# An antibody Fv against the Streptomyces Rieske subunit

The target is the Rieske iron-sulfur subunit of the Streptomyces cytochrome bc1 complex.

Target sequence: MVVTQPTAGEFKAFSAVCTHQGCLVNKVADGTIDCPCHGSKYRIADGSVAHGPATRPLPAEEIIVSGESITLA

Starting Fv, with VH and VL each numbered sequentially: VH: EVQLVQSGAEVKKPGASVKVSCKASGFTFTYLFMHWVRQRPGQGLEWIGWINPYDGYTMFDPKFQGKARITVDASISTAYLELSRLRSDDTAVYYCSRSGLDYWGQGTLVTVSS VL: AVVMTQTPLSLPVTLGQPASISCKSSQSLVYGDRPAFVNWFQQRPGQSPKRLIYLASNRDSGVPDRFSGSGSGTDFTLKISRVEAEDLGVYYCWQDLDDPLTFGQGTKLEIK

Backbone model:
Amino acid sequence: MVVTQPTAGEFKAFSAVCTHQGCLVNKVADGTIDCPCHGSKYRIADGSVAHGPATRPLPAEEIIVSGESITLA
Amino acid sequence: EVQLVQSGAEVKKPGASVKVSCKASGFTFTYLFMHWVRQRPGQGLEWIGWINPYDGYTMFDPKFQGKARITVDASISTAYLELSRLRSDDTAVYYCSRSGLDYWGQGTLVTVSS
Amino acid sequence: AVVMTQTPLSLPVTLGQPASISCKSSQSLVYGDRPAFVNWFQQRPGQSPKRLIYLASNRDSGVPDRFSGSGSGTDFTLKISRVEAEDLGVYYCWQDLDDPLTFGQGTKLEIK
């Protein structure tokens, strides 16, 4: 699971498995979630593809935010 | 150390089905795709498809749509390939591999003969 | 589907001499500024395939530096600078830009 904060206090969660060829994404920086294998990038707000070769978005996951804790729903 | 250990050889008659297993160890099973690839006698490699063990999503070469089914049991870190309506030209070694195709199972010979 | 075409299909060589295998794809394997999405296997007799090269030119861990990959666009080459007896087997190129993943036909390296 990858957790992002597109705006202050608003958290999003996505699958960490790259939709291109199944590498684990390893970086969240500069508004994207990045896969190291082939260079796919996904937007932190909704998991949509920002840069290919991936063509499908990262699946979203539901989370519970309680204080400083984040857990899967 | 990454290991992929496959089930043993199978002998089947035309029209039957077969289910080959691939047990993974040495990595987190749900973090990578599992691929299936076959190699017919004296021939090259043919990609069958992959599964994402995290969500069960699959992708197949069109020639295997409706012929192959790929599933997982994540509780035992195992992927399965099921082939239906077997024909003699389905005789092959079937391999599992993970994302990047960097580690491979030992292969499972499936022989289809009358 | 991307077609991968290897030449030659059979390559007899003398130990200690260089070997070169060509792989051509039916479409460009370059996406953006990344290396081409072409990779190479070695399959020794009776064994599973072993990845040698990924992303056109990166050697996997444990692969001797006598193996090198190169090329761009649609034309790729695997070279062995000095063939050793242990290099016997079949070599495949393959692409992972698009599904379905596709392989070349294989090049059988035979030592004279």
């Amino acid at each position: 699971m990858v957790v992002t904060q597109p705006t202050a206090g608003e958290f999003k969660a996505f699958s960490a498995v790259c939709t291109h060829q199944g590498c684990l994404v390893n970086k969240v920086a500069d508004g994207t979630i990045d896969c190291p294998c082939h260079g796919s990038k996904y937007r932190i707000a909704d998991g949509s593809v920002a840069h290919g070769p991936a063509t499908r978005p990262l699946p979203a996951e539901e989370i519970i935010v309680s204080g400083e804790s984040i857990t899967l729903a | 150390e990454v290991q992929l250990v496959q089930s043993g050889a199978e002998v089947k008659k035309p029209g039957a089905s077969v289910k080959v297993s691939c047990k993974a160890s040495g990595f987190t099973f749900t973090y990578l795709f599992m691929h299936w690839v076959r190699q017919r006698p004296g021939q090259g490699l043919e990609w069958i498809g992959w599964i994402n063990p995290y969500d069960g999503y699959t992708m197949f070469d069109p020639k295997f749509q409706g012929k192959a089914r790929i599933t997982v049991d994540a509780s035992i870190s195992t992927a399965y390939l099921e082939l239906s309506r077997l024909r003699s030209d389905d005789t092959a070694v079937y391999y599992c591999s993970r994302s990047g195709l960097d580690y491979w199972g030992q292969g499972t010979l499936v022989t289809v003969s009358s | 589907a991307v077609v991968m075409t290897q030449t030659p299909l059979s390559l007899p060589v003398t130990l200690g001499q260089p070997a070169s295998i060509s792989c051509k794809s039916s479409q460009s394997l370059v996406y953006g500024d990344r290396p081409a999405f072409v990779n190479w296997f070695q399959q020794r007799p009776g064994q599973s395939p072993k990845r040698l090269i990924y992303l056109a030119s990166n050697r996997d861990s444990g692969v001797p530096d006598r193996f090198s990959g190169s090329g761009s666009g649609t034309d790729f080459t695997l070279k062995i600078s000095r063939v050793e007896a242990e290099d016997l087997g079949v070599y495949y190129c393959w692409q992972d830009l698009d599904d379905p993943l596709t392989f070349g036909q294989g090049t059988k390296l035979e030592i004279k």

All structures and binding changes here come from a computational model that evaluates predicted interfaces, and none is measured.

## The aromatic contacts

We begin with VH F33Y in CDR-H1, where the phenylalanine lies against target residues V17, T19, Q21 and G22. This change is predicted to impair binding. The model cannot place the candidate with confidence, so we can only infer that the site has little room for an added hydroxyl.

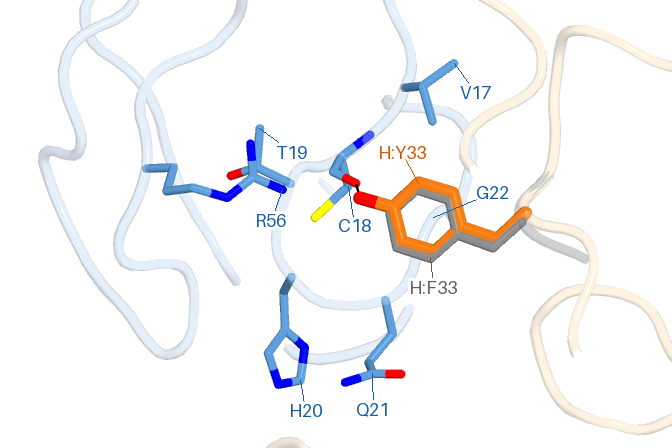
VH F33Y beside target V17 to G22 and R56, with the old side chain gray, the new one orange and target residues blue. Dashes in these pictures mark polar contacts in a single prediction; the text goes by what most predictions agree on, which may be fewer bonds.

Next is VL F37E in CDR-L1, replacing a ring that rests against the target's H38 and P53. The modelled interaction gets much weaker. No reliable pose emerges, but a charged carboxylate is probably a poor substitute for a flat, nonpolar face against these two rings.

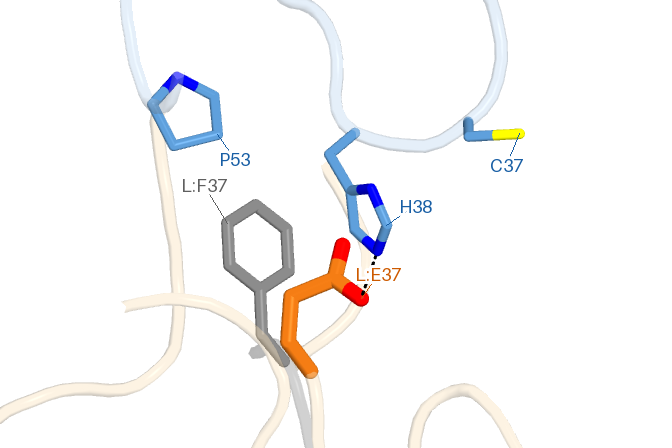
VL F37E beside target C37, H38 and P53.

In CDR-H2, VH Y57 lies along the target's R56, and our candidate is VH Y57W. The calculation strongly disfavors it. Its pose is uncertain, and although tryptophan often pairs well with arginine, the larger ring may not fit here.

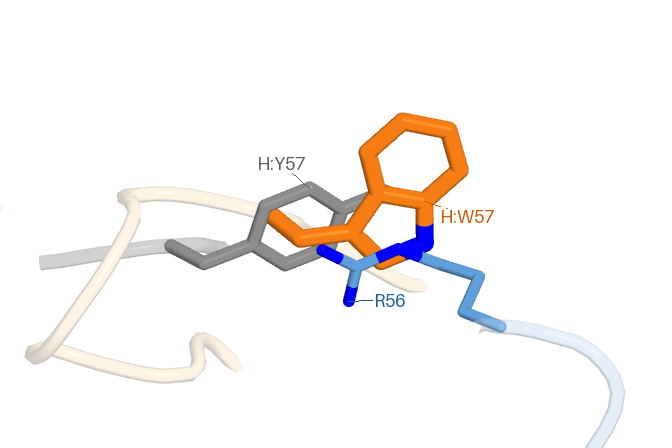
VH Y57W beside target R56.

## Around the target's cysteines

VL L55, in CDR-L2, only grazes the target's C37 and H38. Changing it to tyrosine, VL L55Y, is predicted to destabilize the complex. We have no dependable structure to inspect, though a light contact need not mean there is space for an aromatic ring.

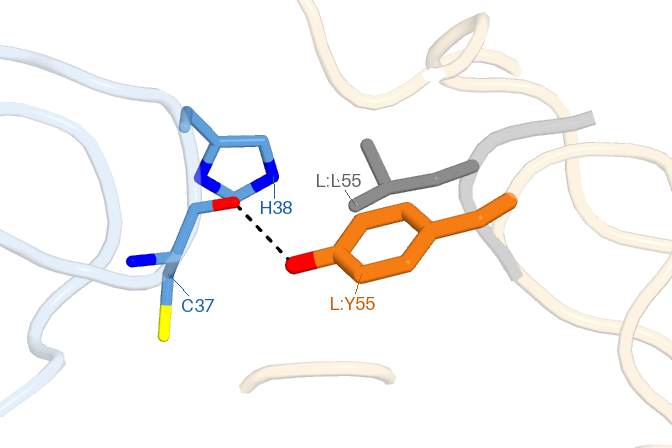
VL L55Y beside target C37 and H38.

Now consider VL R34L in CDR-L1. The arginine hydrogen-bonds to the target backbone at P36 and C37 and leans against H38 and G39. By the score, leucine is far inferior. The binding geometry is unresolved, but a short, branched side chain may be unable to follow the arginine's path along this surface.

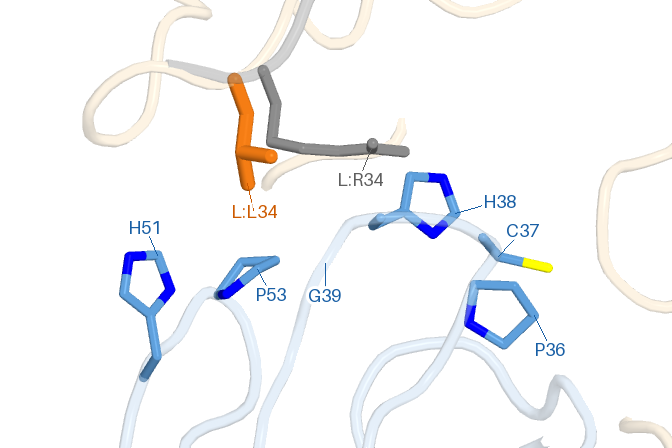
VL R34L beside target P36 to G39, H51 and P53.

VH S99D alters a CDR-H3 serine that sits against the target's G22 and hydrogen-bonds to the backbone of Q21 and G22. This is predicted to impair binding severely. The candidate has no trustworthy pose, and plausibly aspartate is too large and too charged to sit so close to the backbone.

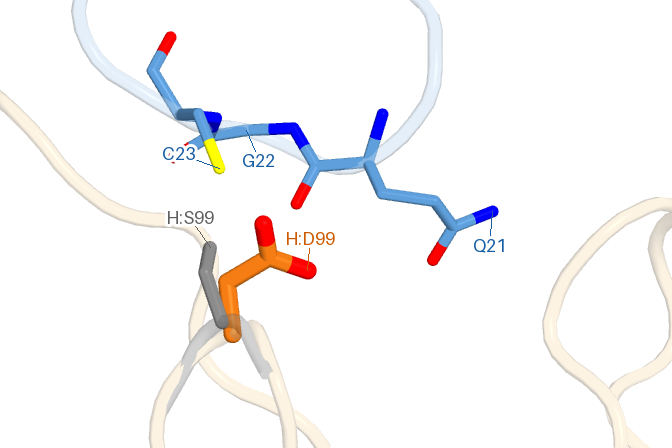
VH S99D, overlaid on the parent's pose, beside target Q21, G22 and C23.

With VL R34M we return to the arginine that reaches the target from P36 to G39. The modelled interaction gets stronger, and this candidate becomes the parent sequence. Methionine gives up the hydrogen bonds but keeps the contact with H38 and G39. Set beside leucine, it suggests that a long, flexible, unbranched shape matters more here than charge.

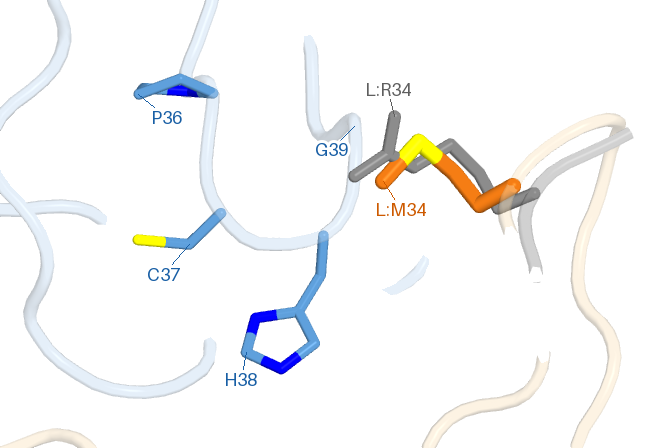
VL R34M beside target P36, C37, H38 and G39.

## The rim and the CDR3 loops

VH N52S shortens a CDR-H2 asparagine that just brushes the target's V17. The calculation disfavors the change. Serine brushes V17 too, so the contacts offer no explanation.

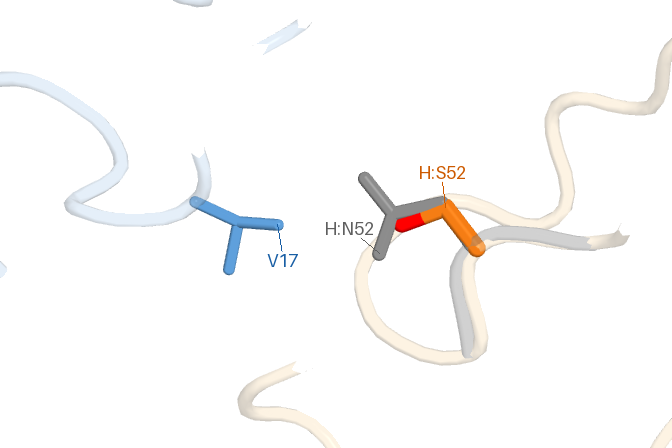
VH N52S beside target V17.

VL F37Y adds a hydroxyl to the ring that meets the target's H38 and P53. It is predicted to destabilize the complex greatly. Tyrosine stays against H38 and gains a hydrogen bond to its backbone, but loses P53, which VL L97 now touches. As with glutamate, a polar group seems to disturb a site suited to phenylalanine, and a new hydrogen bond does not make up for that.

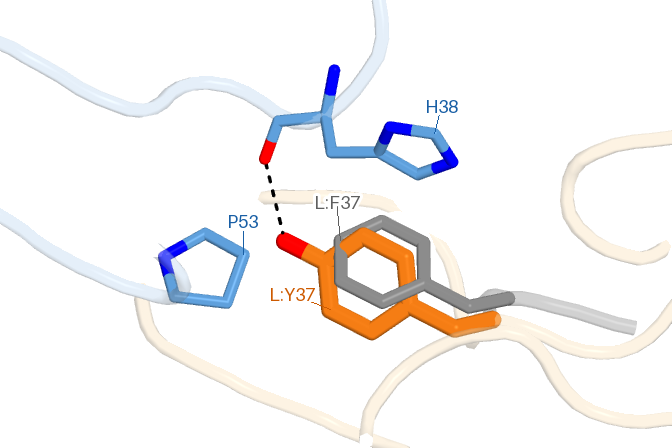
VL F37Y beside target H38 and P53.

In CDR-L3, VL P100 makes no consistent contact with the target, and the candidate is VL P100A. It is predicted to improve binding and joins VL R34M in the parent sequence. Alanine makes no steady contact either, but its surroundings shift. VL D96 now rests against the target's Q21, the backbone of VL D98 hydrogen-bonds to Q21 while VL D99 loses its bond there, and VH F33 reaches the target's H20. Removing the proline's constraint may let the loop settle more comfortably.

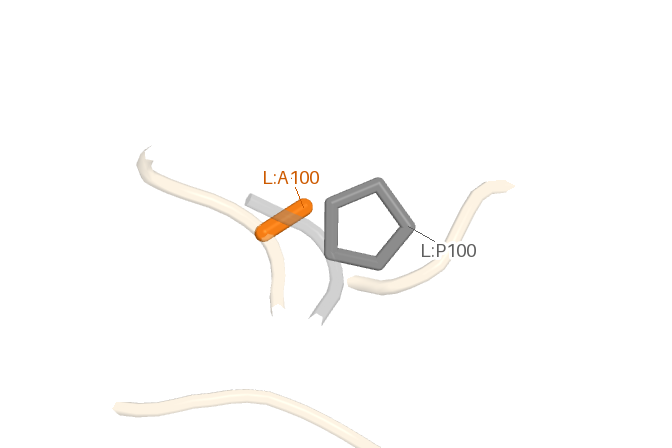
VL P100A, with no target residue near enough to be drawn.

VH G100L puts a side chain on a CDR-H3 glycine that has no lasting target contact. This candidate is superior by the score, and we carry it forward in the parent sequence. Leucine lies against the target's C23, probably burying nonpolar surface that glycine leaves uncovered.

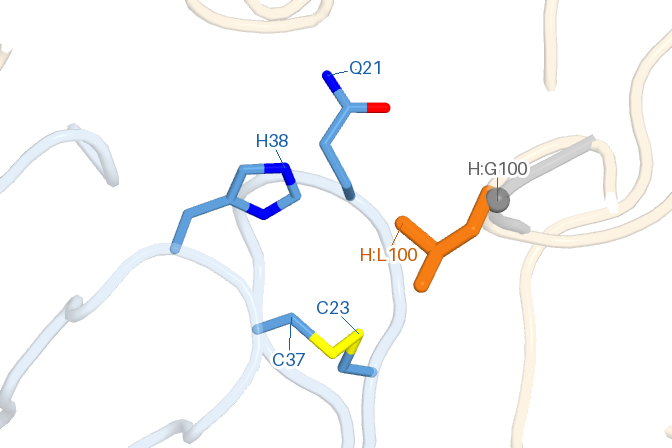
VH G100L beside target Q21, C23, C37 and H38.

Next door, VH S99G removes the hydroxyl-bearing side chain at the target's Q21 and G22 backbone. The modelled interaction gets weaker. Glycine only skims Q21, and the hydrogen bonds are gone. VH L100 picks up the target's C37 and H38, while VH F33 loses T19. Together with aspartate, this points to a need for a small, neutral hydrogen-bonding group.

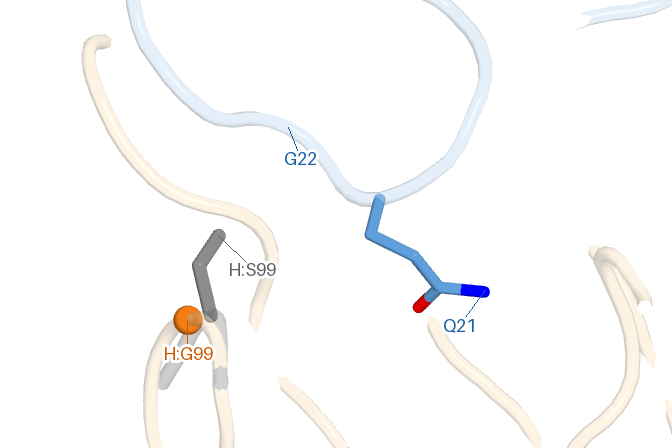
VH S99G beside target Q21 and G22.

## The CDR-H1 and CDR-H2 side

VH L32I swaps isomers at a CDR-H1 position that scarcely meets the target's G22. Predicted binding is essentially unchanged, and the parent sequence stays. Isoleucine makes the same faint contact, so branching likely matters little here.

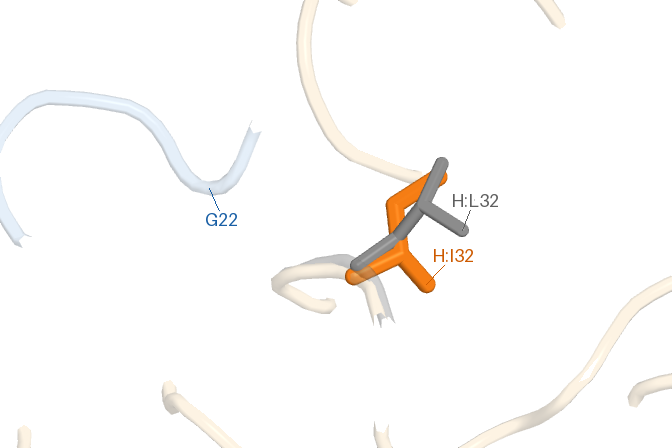
VH L32I beside target G22.

VH Y54, in CDR-H2, touches the target's S15, P59 and E61 and hydrogen-bonds to E61. With VH Y54K the modelled interaction stays about level, and we keep tyrosine. Lysine retains S15 and forms a salt bridge with E61, but loses P59. An exposed salt bridge may be worth little when water competes for both charges.

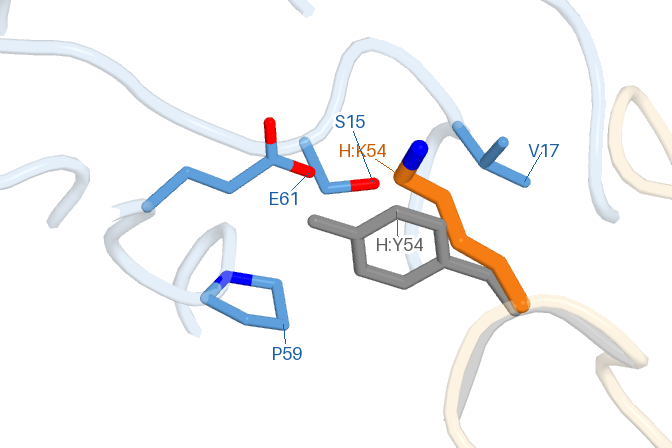
VH Y54K beside target S15, V17, P59 and E61.

VH Y54I replaces the same tyrosine with a side chain that cannot hydrogen-bond to the target's E61. The calculation has no real preference, so the parent sequence stands. Isoleucine touches the target's V17 instead, suggesting that the tyrosine's contacts are dispensable.

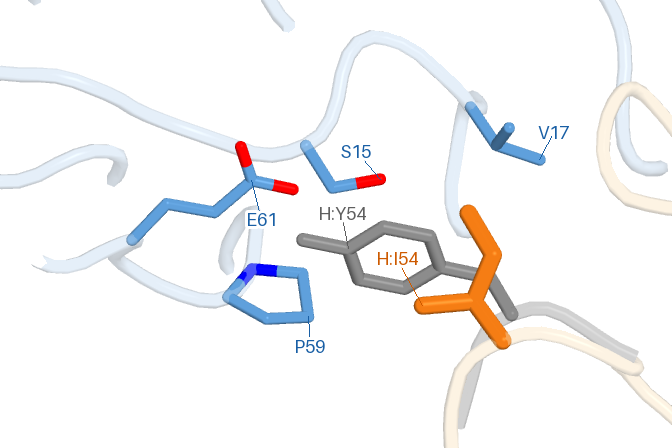
VH Y54I beside target S15, V17, P59 and E61.

VH Y54D brings a negative charge to that position beside the target's S15, P59 and E61. The score again comes out about even, and tyrosine remains. Aspartate hydrogen-bonds to S15 and sits near the like charge of E61. With opposite charges both tolerated, this edge of the interface probably contributes little.

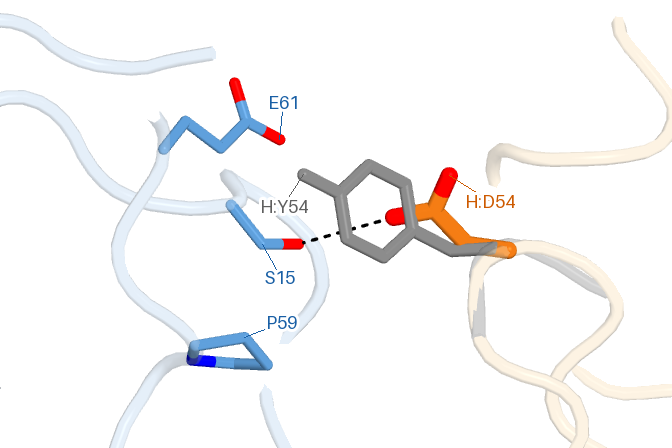
VH Y54D beside target S15, P59 and E61.

VH N52W greatly enlarges the asparagine at the fringe of the target's V17. The change is predicted to destabilize the complex. Tryptophan reaches the target's S15, V17 and P59, but VH F33 loses V17 and VH Y54 loses S15. It seems to gain its contacts by displacing its neighbors. Since serine is also disfavored, asparagine may be about the right size.

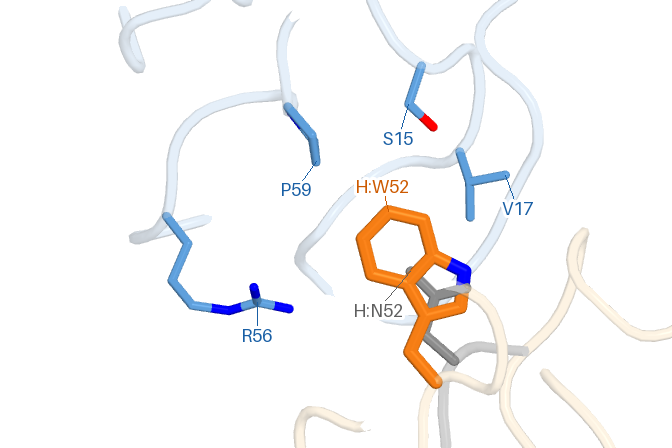
VH N52W beside target S15, V17, R56 and P59.

VH F33L replaces the ring that now spans the target's V17, T19, H20, Q21 and G22. Leucine is inferior by the score. It keeps only Q21 and G22, so it apparently covers too little of this loop, while the earlier tyrosine may add too much.

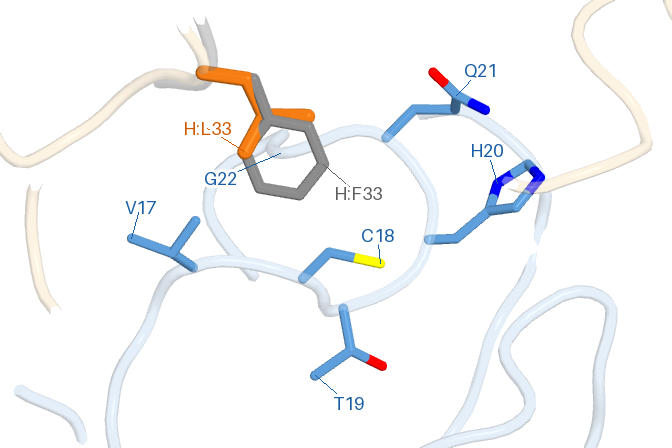
VH F33L beside target V17, C18, T19, H20, Q21 and G22.

## What this target wants

The best design combines VL R34M, VL P100A and VH G100L. It is predicted to bind far better than the starting Fv, and its interface is modelled with confidence.

Final sequence: VH: EVQLVQSGAEVKKPGASVKVSCKASGFTFTYLFMHWVRQRPGQGLEWIGWINPYDGYTMFDPKFQGKARITVDASISTAYLELSRLRSDDTAVYYCSRSLLDYWGQGTLVTVSS VL: AVVMTQTPLSLPVTLGQPASISCKSSQSLVYGDMPAFVNWFQQRPGQSPKRLIYLASNRDSGVPDRFSGSGSGTDFTLKISRVEAEDLGVYYCWQDLDDALTFGQGTKLEIK

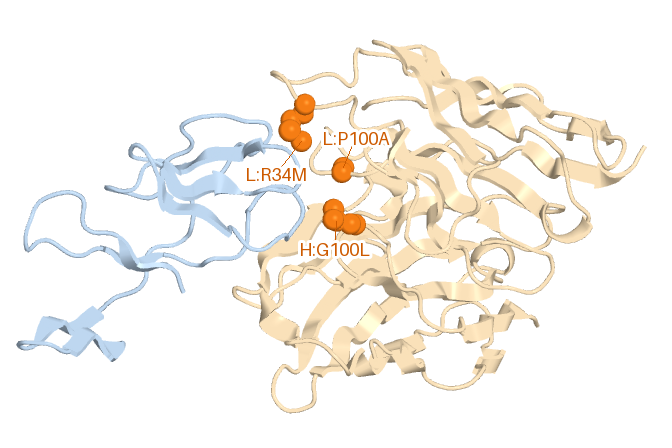
The whole final complex, with the target pale blue, the binder pale orange and the side chains that differ from the start as orange spheres.

The predictions favor a close fit around the target's V17 to C23 and P36 to G39 stretches. On the first, they favor phenylalanine at VH 33, a small hydroxyl at VH 99 for the Q21 and G22 backbone, and a nonpolar leucine at VH 100 against C23. CDR-L3 supplies backbone hydrogen bonds to the target's H20 and Q21, and fares better with alanine than proline at VL 100.

On the second stretch, they favor flexible, unbranched methionine at VL 34 and phenylalanine at VL 37, between the target's H38 and P53. VL D96 also hydrogen-bonds to H38. Farther out, tyrosine is preferred to tryptophan at VH 57, against the target's R56. VH Y31 covers the target's L24 and VL Y31 covers H51 to P53, though neither is varied here.

VH 54 accepts varied chemistry, and VH 32 takes leucine or isoleucine. The calculations argue against a hydroxyl on either central phenylalanine, an acid at VH 99 or VL 37, leucine at VL 34, and large aromatics at VH 52 or VL 55. They also disfavor trimming VH 33, VH 52 or VH 99. Overall, they favor side chains that fill the available space without displacing their neighbors.